The target is a putative ArsR family transcriptional regulator from Verrucomicrobiota, possibly a single domain of it: MATKKVKADRCVTMLKALADEHRWDIVRTLLAESLSVSQLGERLGMPQPNVSKHLAILRAAGIVVTERVGKEVRGGIAAAFRAELSRNKNRLDLGCCSFDFNAARK

The starting design is an 88-residue minibinder: GEEEEKIEKAIEKIREFLAKFYPEEFVEEQVKELEEFDNFEILVDYFEFAAYLSIGDEVEEGEDEEEEYEEKADEFDEFIEELKEELQ

Predicted starting complex, target first:
Amino acid sequence: MATKKVKADRCVTMLKALADEHRWDIVRTLLAESLSVSQLGERLGMPQPNVSKHLAILRAAGIVVTERVGKEVRGGIAAAFRAELSRNKNRLDLGCCSFDFNAARK
Amino acid sequence: GEEEEKIEKAIEKIREFLAKFYPEEFVEEQVKELEEFDNFEILVDYFEFAAYLSIGDEVEEGEDEEEEYEEKADEFDEFIEELKEELQ
């Protein structure tokens, strides 16, 4: 019973974090390389305040980590999240659903 | 509820903090952005990211750029840390 509730809570948390076109793009981009907020904005054609909002949401979900480096804020994939994907062929399996990060971006 | 009350208190503290450095019009625009959040942790993280980027834009390029940035960033770091301790 406690295990089912914990999985459901995580499923909802991950769905909320990843069910957005922009956050999906950010995660896929960061899986390839760590980038600053300004670099993410340029790469994805996204205003920096929007990138900041998305990074805050992704950080709260445990998907990304952020670090201040000089005048920049850099984002990267959290080590625990990357390790989980590596064990699952780059898939995040929540029980209720799964996210496949292997698919080509189109 | 407790989360909503925490957010309201955080926004009030942020308004007071920003008023030390910025004109009222700017402060209220920033506060308005923060009212969109319904999660305290996300609100504070967003404020932190936005503050560092804003400080970076405000600091003149030049010989004292890094020192000036670090001094202002330290003031915001202290405030953010205190905010988290008081309201978590």
């Amino acid at each position: 019973m406690a295990t089912k509730k914990v999985k459901a809570d995580r499923c909802v948390t991950m769905l909320k974090a990843l069910a957005d076109e922009h956050r999906w793009d950010i995660v896929r981009t960061l899986l390839a390389e760590s980038l600053s907020v300004s670099q993410l904005g340029e790469r994805l054609g996204m205003p920096q305040p929007n990138v900041s909002k998305h990074l805050a949401i992704l950080r709260a979900a445990g998907i990304v980590v952020t670090e201040r480096v000089g005048k920049e804020v850099r984002g990267g994939i959290a080590a625990a999240f990357r390790a989980e994907l590596s064990r699952n062929k780059n898939r995040l399996d929540l029980g209720c659903c799964s996210f496949d990060f292997n698919a080509a971006r189109k | 509820g407790e989360e909503e009350e925490k957010i309201e208190k955080a926004i009030e503290k942020i308004r007071e903090f920003l008023a030390k450095f910025y004109p009222e019009e700017f402060v209220e625009e920033q506060v308005k952005e923060l009212e969109e959040f319904d999660n305290f942790e996300i609100l504070v993280d967003y404020f932190e990211f936005a503050a560092y980027l804003s400080i970076g834009d405000e600091v003149e390029e030049g010989e004292d750029e890094e020192e000036e940035y670090e001094e202002k960033a330290d003031e915001f770091d202290e405030f953010i840390e205190e905010l988290k301790e008081e309201l978590q």

The site considered on the target has a helical part (Val37, Ser38, Gln48, Pro49, Ser52, Lys53, Leu55, Ala56, Ile57, Arg59 and Ala60) and a strand part (Thr66, Arg68, Glu72 and Val73), with Gly70 and Lys71 in a loop. All structures and effects described here are computed, with predicted complexes judged at their interface, and none is measured.

Every mutation is in the binder, and each mutant is made from and compared with the incumbent, the best design so far. The first incumbent is the starting design, which the model cannot place on the target with confidence.

## Mutant 1

Tyr52Asp/Leu53Tyr scores below the incumbent. The pair puts a short acid and an aromatic ring side by side in helix 3. Neither design has a reliable position on the target, so contacts cannot explain the decline.

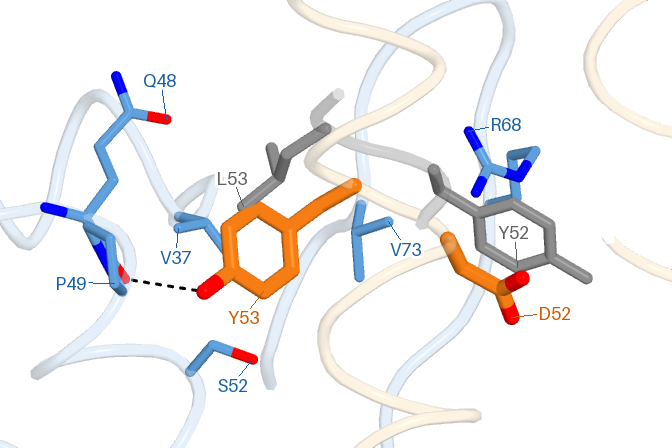
Tyr52Asp/Leu53Tyr is shown with target Val37, Gln48, Pro49, Ser52, Arg68 and Val73, with old side chains gray, new ones orange and target residues blue. Each close-up shows one of several predicted models, with close polar atoms joined by dashes; only those that persist from model to model count as bonds in the text.

## Mutant 2

Tyr69Glu/Ala73Gln is predicted to be neutral. Both mutations make helix 4 more polar, but the binding mode remains unresolved and neither is kept.

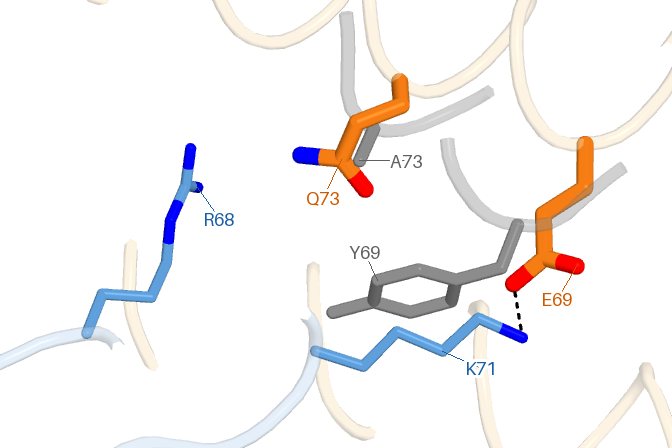
Tyr69Glu/Ala73Gln is shown with target Arg68 and Lys71, the old binder laid onto the new pose.

## Mutant 3

With Glu41Arg/Ile42Thr, the modelled interface deteriorates. Helix 3 undergoes a charge reversal and loses some hydrophobic bulk. Either could be responsible, and there are no dependable contacts to decide between them.

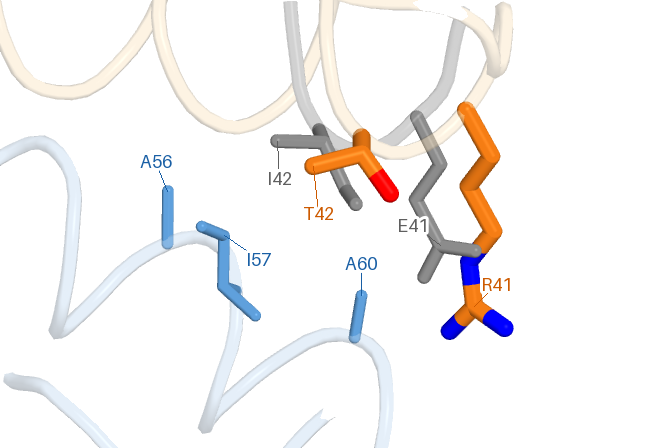
Glu41Arg/Ile42Thr is shown with target Ala56, Ile57 and Ala60.

## Mutant 4

Glu36Asp/Ile42Thr also scores below the incumbent, and its placement is uncertain. Here the threonine is paired with a shortened acid in helix 2. Its presence in two weaker-scoring mutants casts suspicion on it, although it is not tested alone.

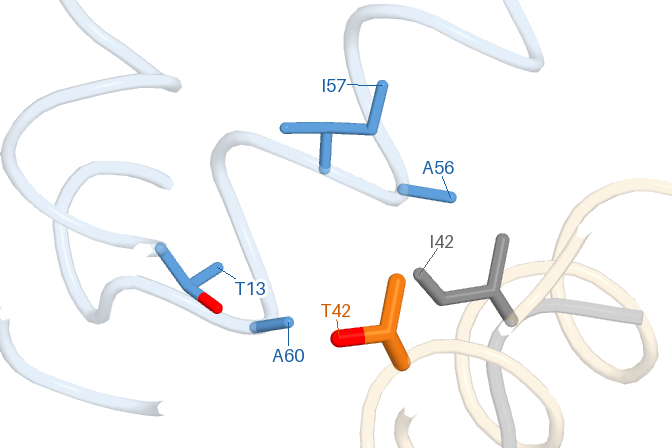
Ile42Thr is shown with target Thr13, Ala56, Ile57 and Ala60.

## Mutant 5

Tyr46Lys/Glu65Arg is less likely to bind, by the model. It adds positive charge in helix 3 and in the following loop. That may be unwelcome at a site with several lysines and arginines, but no trustworthy complex is available to check this.

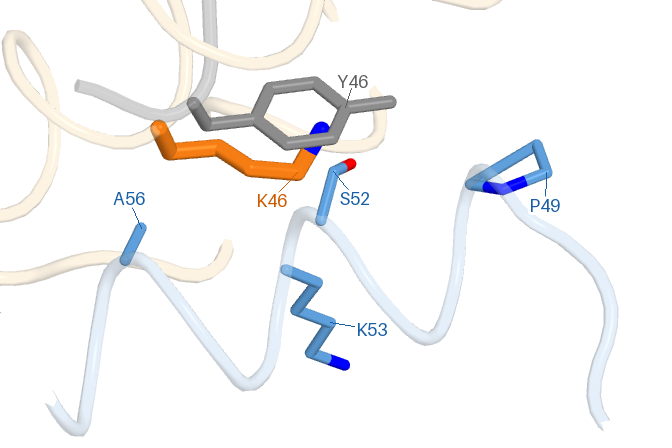
Tyr46Lys is shown with target Pro49, Ser52, Lys53 and Ala56.

## Mutant 6

Glu41Asp/Phe49Pro is predicted to be deleterious. The binder is still not convincingly docked. Proline lacks the amide hydrogen that a helix needs for backbone bonding, so distortion of helix 3 is a plausible cause.

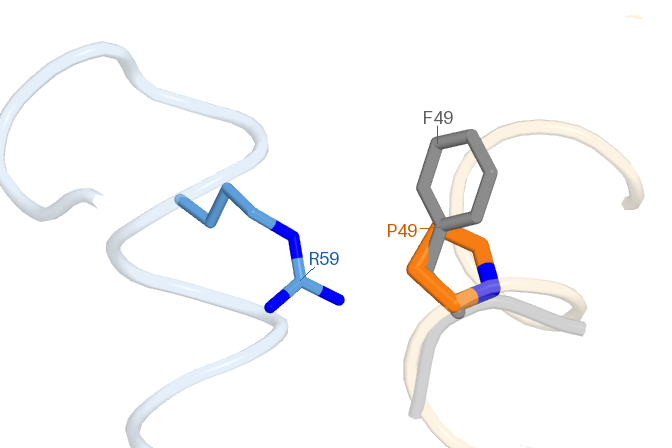
Phe49Pro is shown with target Arg59, the old binder laid onto the new pose.

## Mutant 7

The single mutation Asp77Asn scores below the incumbent. It removes a negative charge from helix 4 with almost no change in size. The charge therefore seems useful, although no target partner can be assigned in these uncertain structures.

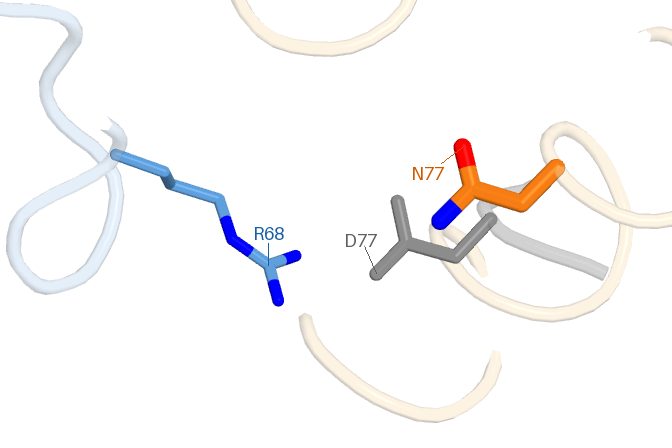
Asp77Asn is shown with target Arg68.

## Mutant 8

For Asp45Met/Tyr69Trp, the modelled interface deteriorates. An acid in helix 3 becomes hydrophobic and a ring in helix 4 grows larger. With the binder's position still in doubt, the result has no structural explanation.

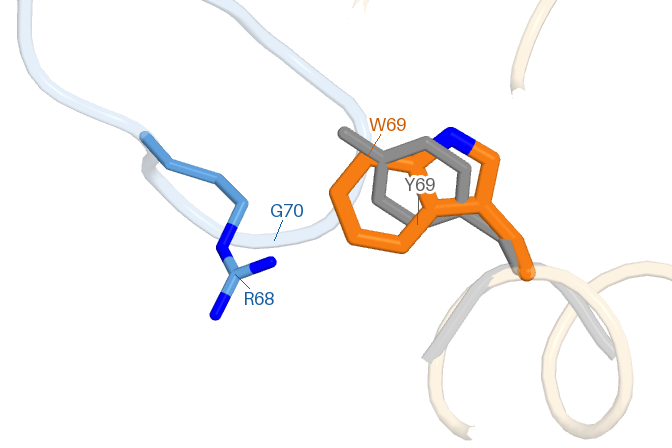
Tyr69Trp is shown with target Arg68 and Gly70, the old binder laid onto the new pose.

## Mutant 9

Leu53Glu/Ala73Val scores above the starting design and becomes the incumbent. The model now places the binder with confidence. Binder Glu53, in helix 3, lies against target Val37 and Val73 and forms a hydrogen bond to the backbone of the latter. The binder's own Val73, in helix 4, only grazes target Arg68.

Glutamate may suit this spot because its methylene groups can rest on the valines while its carboxylate accepts a backbone hydrogen bond. Its contacts make it the likelier contributor, but the two mutations are not separated, and both are carried forward.

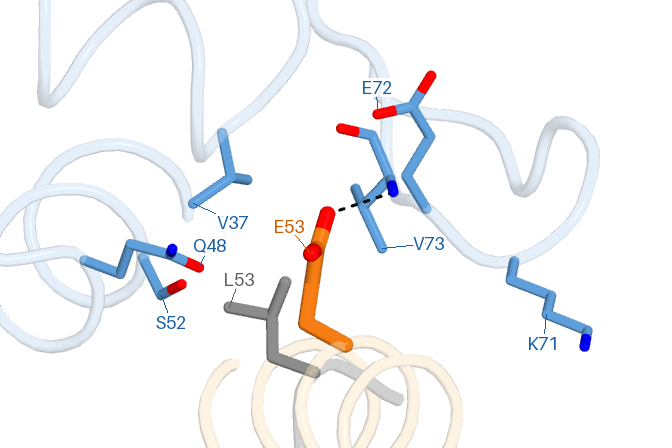
Leu53Glu is shown with target Val37, Gln48, Ser52, Lys71, Glu72 and Val73.

## Mutant 10

Phe37Ile/Asp57Pro scores far below the new incumbent. Binder Phe37, in a loop, had rested against target Lys53, while Asp57 in helix 3 only brushed target Gln48. The mutant has no well-defined placement. Loss of the ring beside the lysine, a proline in the helix, or both could account for this.

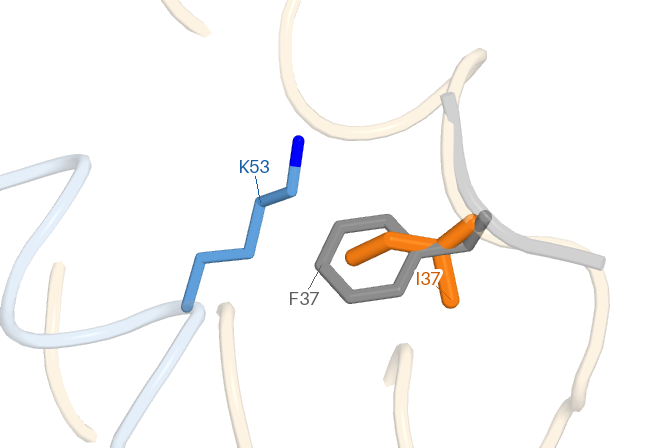
Phe37Ile is shown with target Lys53.

## Mutant 11

Ile42Ser/Glu53Leu is much less likely to bind, by the model. In the incumbent, binder Ile42 covers a hydrophobic patch formed by target Ala56, Ile57 and Ala60, for which serine is probably too small and polar. Restoring leucine at binder position 53 also removes a side chain able to bond with the target's backbone. The complex becomes uncertain again, and the loss cannot be divided between the two changes.

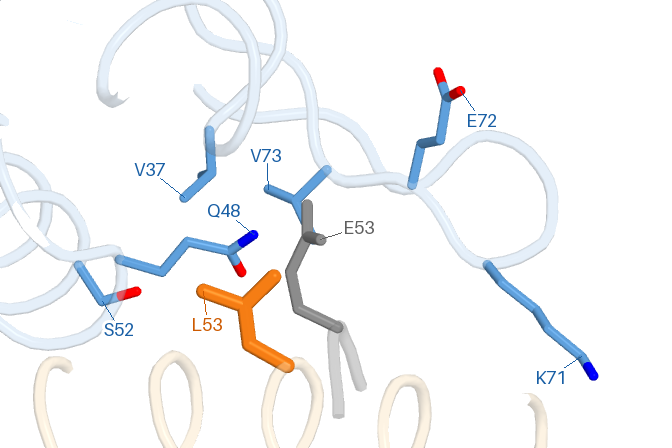
Glu53Leu is shown with target Val37, Gln48, Ser52, Lys71, Glu72 and Val73.

## Mutant 12

With Glu36Tyr/Glu53Met, the modelled interface deteriorates sharply and the binder is no longer reliably docked. Two polar anchors are removed together: the salt bridge from binder Glu36 to target Lys53, and the hydrogen bond from binder Glu53 to target Val73. Methionine has roughly the reach of glutamate, but is a poor hydrogen-bond acceptor.

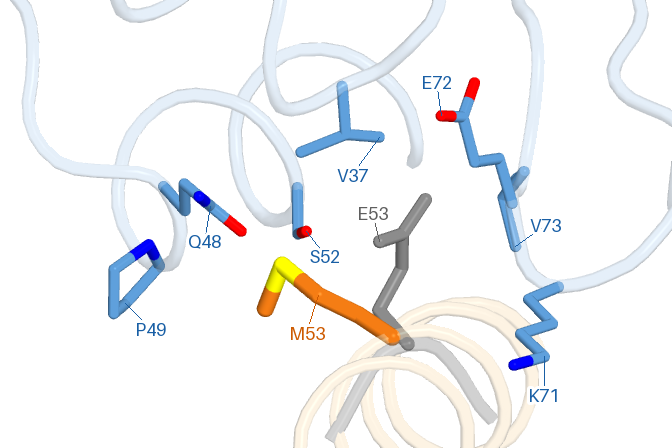
Glu53Met is shown with target Val37, Gln48, Pro49, Ser52, Lys71, Glu72 and Val73.

## Mutant 13

Asp77Pro is predicted to be strongly deleterious. Binder Asp77 forms a salt bridge with target Arg68 in the incumbent, whereas the mutant cannot be confidently placed. Proline removes the charge and probably disturbs helix 4. The earlier decline with asparagine suggests that charge is at least part of the reason.

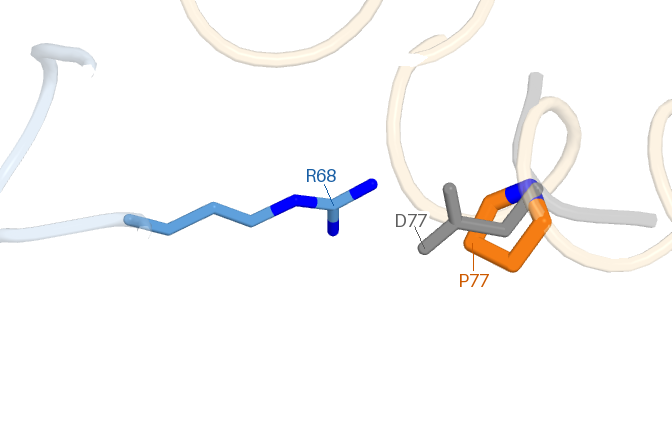
Asp77Pro is shown with target Arg68, the variant laid onto the earlier design's pose.

## Mutant 14

Tyr52Glu scores far below the incumbent. Binder Tyr52 had spread across target Arg68, Lys71, Glu72 and Val73 and hydrogen-bonded to the backbone of target Gly70. With glutamate, no convincing binding mode remains. Despite the two basic residues nearby, an acid apparently cannot replace the broad surface of the tyrosine.

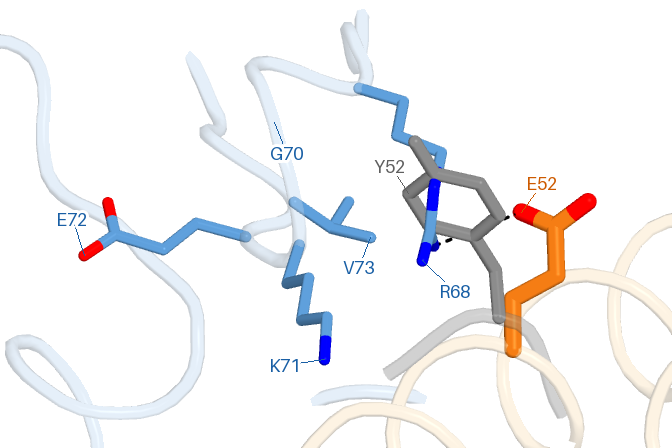
Tyr52Glu is shown with target Arg68, Gly70, Lys71, Glu72 and Val73.

## Mutant 15

Phe49Leu/Glu65Ala scores level with the incumbent and is not kept. Binder Phe49 contacts target Arg59, Thr66 and Val73; leucine retains Thr66 but otherwise settles against target Ser52, Leu55 and Ala56. Binder Glu65 had no consistent partner, and the alanine only skims target Lys71.

Elsewhere, binder Glu48 switches its salt bridge from target Arg68 to Arg59. Binder Asp45 gains contact with target Ala56, and binder Val59 forms a backbone hydrogen bond to target Lys71, but binder Tyr52 loses target Gly70 and Glu72. These changes appear to cancel, and they suggest that position 49 does not require a ring.

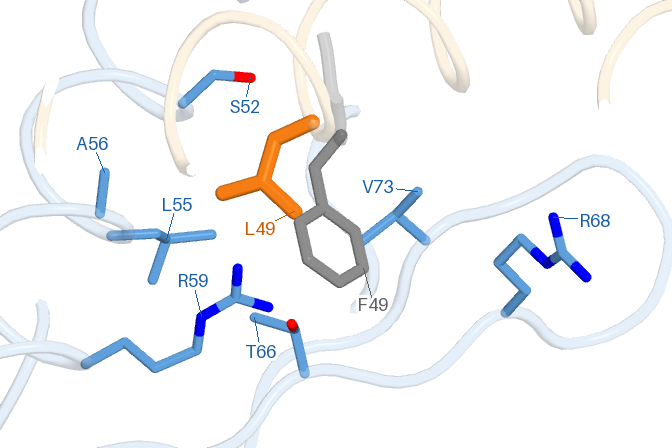
Phe49Leu is shown with target Ser52, Leu55, Ala56, Arg59, Thr66, Arg68 and Val73.

## Mutant 16

Glu53Phe/Glu65Met is far less likely to bind, by the model, and its placement is unreliable. Phenylalanine puts a bulky ring where binder Glu53 met target Val37 and Val73, and cannot supply a side-chain hydrogen bond. Since binder Glu65 has no steady contact and was replaced without net cost in the previous mutant, position 53 is the more probable cause.

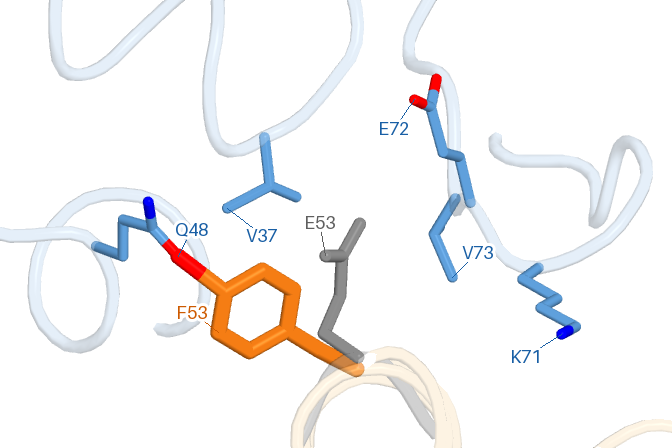
Glu53Phe is shown with target Val37, Gln48, Lys71, Glu72 and Val73.

## Mutant 17

With Glu33Asp/Asp45Tyr, the modelled interface improves, and this mutant becomes the incumbent. Binder Asp45 in helix 3 had formed a salt bridge with target Arg59. Tyrosine gives up that bridge but stays against the arginine and extends over target Ala56 and Ala60. Binder Glu48 now pairs with Arg59, leaving target Arg68. In helix 2, shortening Glu33 loses only a marginal contact with target Lys53.

Binder Glu41 replaces Ile42 beside target Ala60, binder Phe49 gains target Ser52, and binder Tyr52 loses its bond to target Gly70. The benefit plausibly comes from covering two small alanines with a ring while another acid satisfies the arginine, though Asp45Tyr is not tested alone.

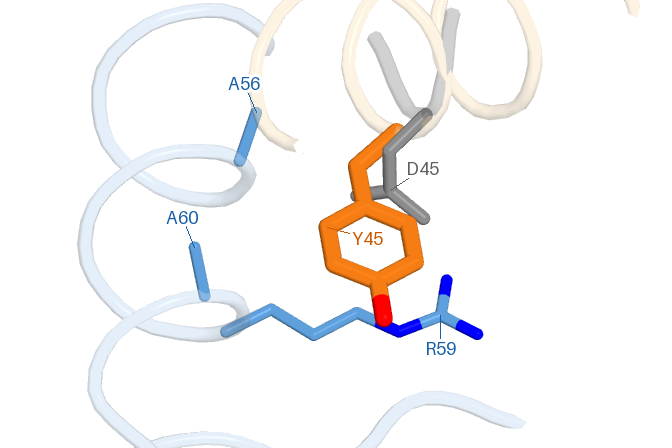
Asp45Tyr is shown with target Ala56, Arg59 and Ala60.

## Mutant 18

Phe49Ile is predicted to be strongly beneficial and becomes the incumbent. In the preceding design, binder Phe49 lies against target Ser52, Leu55, Ala56 and Thr66. Isoleucine keeps all of these and adds target Val73, spanning the helical and strand parts of the site. Binder Glu53 regains its packing and backbone hydrogen bond at target Val73, which had lapsed, while binder Tyr52 loses contact with that valine.

The compact, β-branched side chain may fit this recess better than a ring and let Glu53 settle beside it. Leucine did not reach target Val73 and brought no gain, which hints that shape matters, although it was tested in an earlier background with a second mutation.

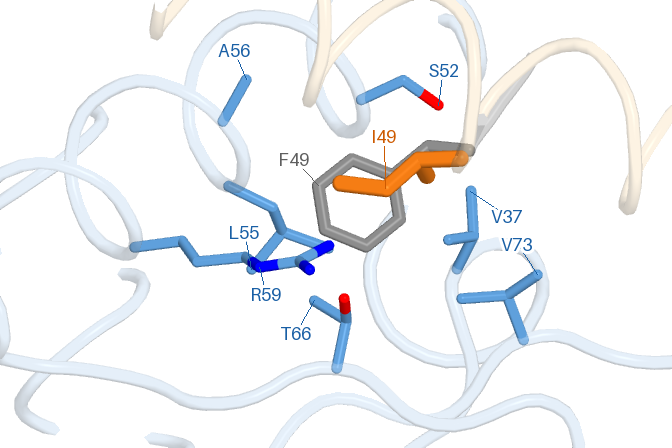
Phe49Ile is shown with target Val37, Ser52, Leu55, Ala56, Arg59, Thr66 and Val73.

## Mutant 19

Tyr52Phe scores below the incumbent, which is retained. Binder Tyr52 now contacts only target Arg68, whereas phenylalanine also reaches target Lys71, Glu72 and Val73. Binder Ile42 recovers target Ala60, and a like-charge approach between binder Glu60 and target Glu72 disappears.

Against these apparent gains, binder Ile49 loses target Ala56 and binder Tyr69 loses a hydrogen bond to the backbone of target Gly70. Removing the hydroxyl may shift the binder enough to loosen these interactions, but the contacts do not clearly explain the decline.

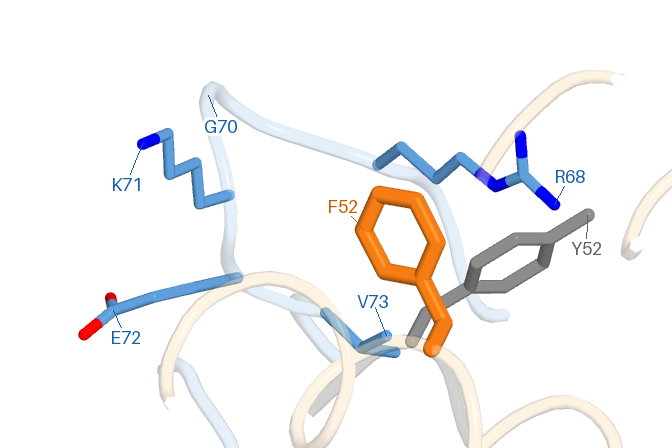
Tyr52Phe is shown with target Arg68, Gly70, Lys71, Glu72 and Val73.

## The resulting design

The best design is mutant 18, which carries Glu33Asp/Asp45Tyr/Phe49Ile/Leu53Glu/Ala73Val. It scores far above the starting design and has a confidently predicted interface.

Its sequence is: GEEEEKIEKAIEKIREFLAKFYPEEFVEEQVKDLEEFDNFEILVYYFEIAAYESIGDEVEEGEDEEEEYEEKVDEFDEFIEELKEELQ

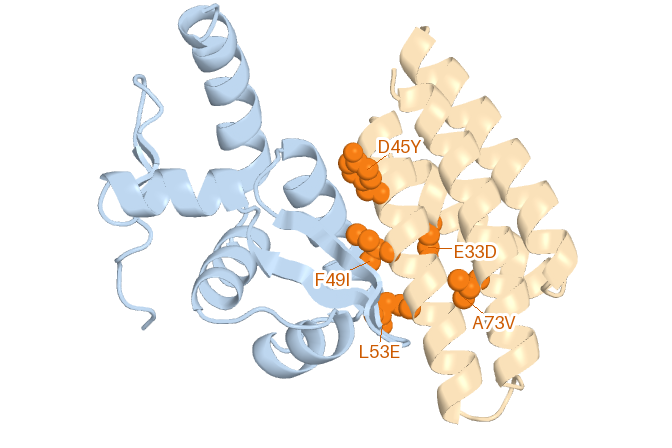
The whole final complex is shown with the target pale blue, the binder pale orange and the side chains that differ from the start as orange spheres.

The predictions favor an interface carried by one face of binder helix 3. At its centre, position 49 does best with isoleucine, set among target Ser52, Leu55, Ala56, Thr66 and Val73; this is the only gain traced to a single mutation. Hydrophobic Ile42 and aromatic Tyr45 together cover target Ala56, Ile57, Arg59 and Ala60, while binder Tyr46 lies against target Ser52 and Lys53. Position 53 favors glutamate, which combines contact with target Val37 and Val73 with a hydrogen bond to the target's backbone. Position 52, beside target Arg68, prefers tyrosine to either glutamate or phenylalanine.

Around this core, the modelled interface meets the target's basic residues with acids and rings. Binder Glu36 and Phe37 engage target Lys53, binder Glu48 pairs with target Arg59, and binder Glu66 pairs with target Lys71. Binder Tyr69 hydrogen-bonds to target Arg68 and the Gly70 backbone. Aspartate is also preferred at binder position 77, although its bridge to Arg68 is absent from the final model.

The predictions disfavor proline within the helices, small polar residues at position 42 and hydrophobic replacements for Glu53, though most of this evidence comes from double mutants. Two like-charge approaches remain, binder Glu60 near target Glu72 and binder Lys84 near target Arg59. Such pairings are generally worth avoiding, but neither binder residue has been mutated to test its cost.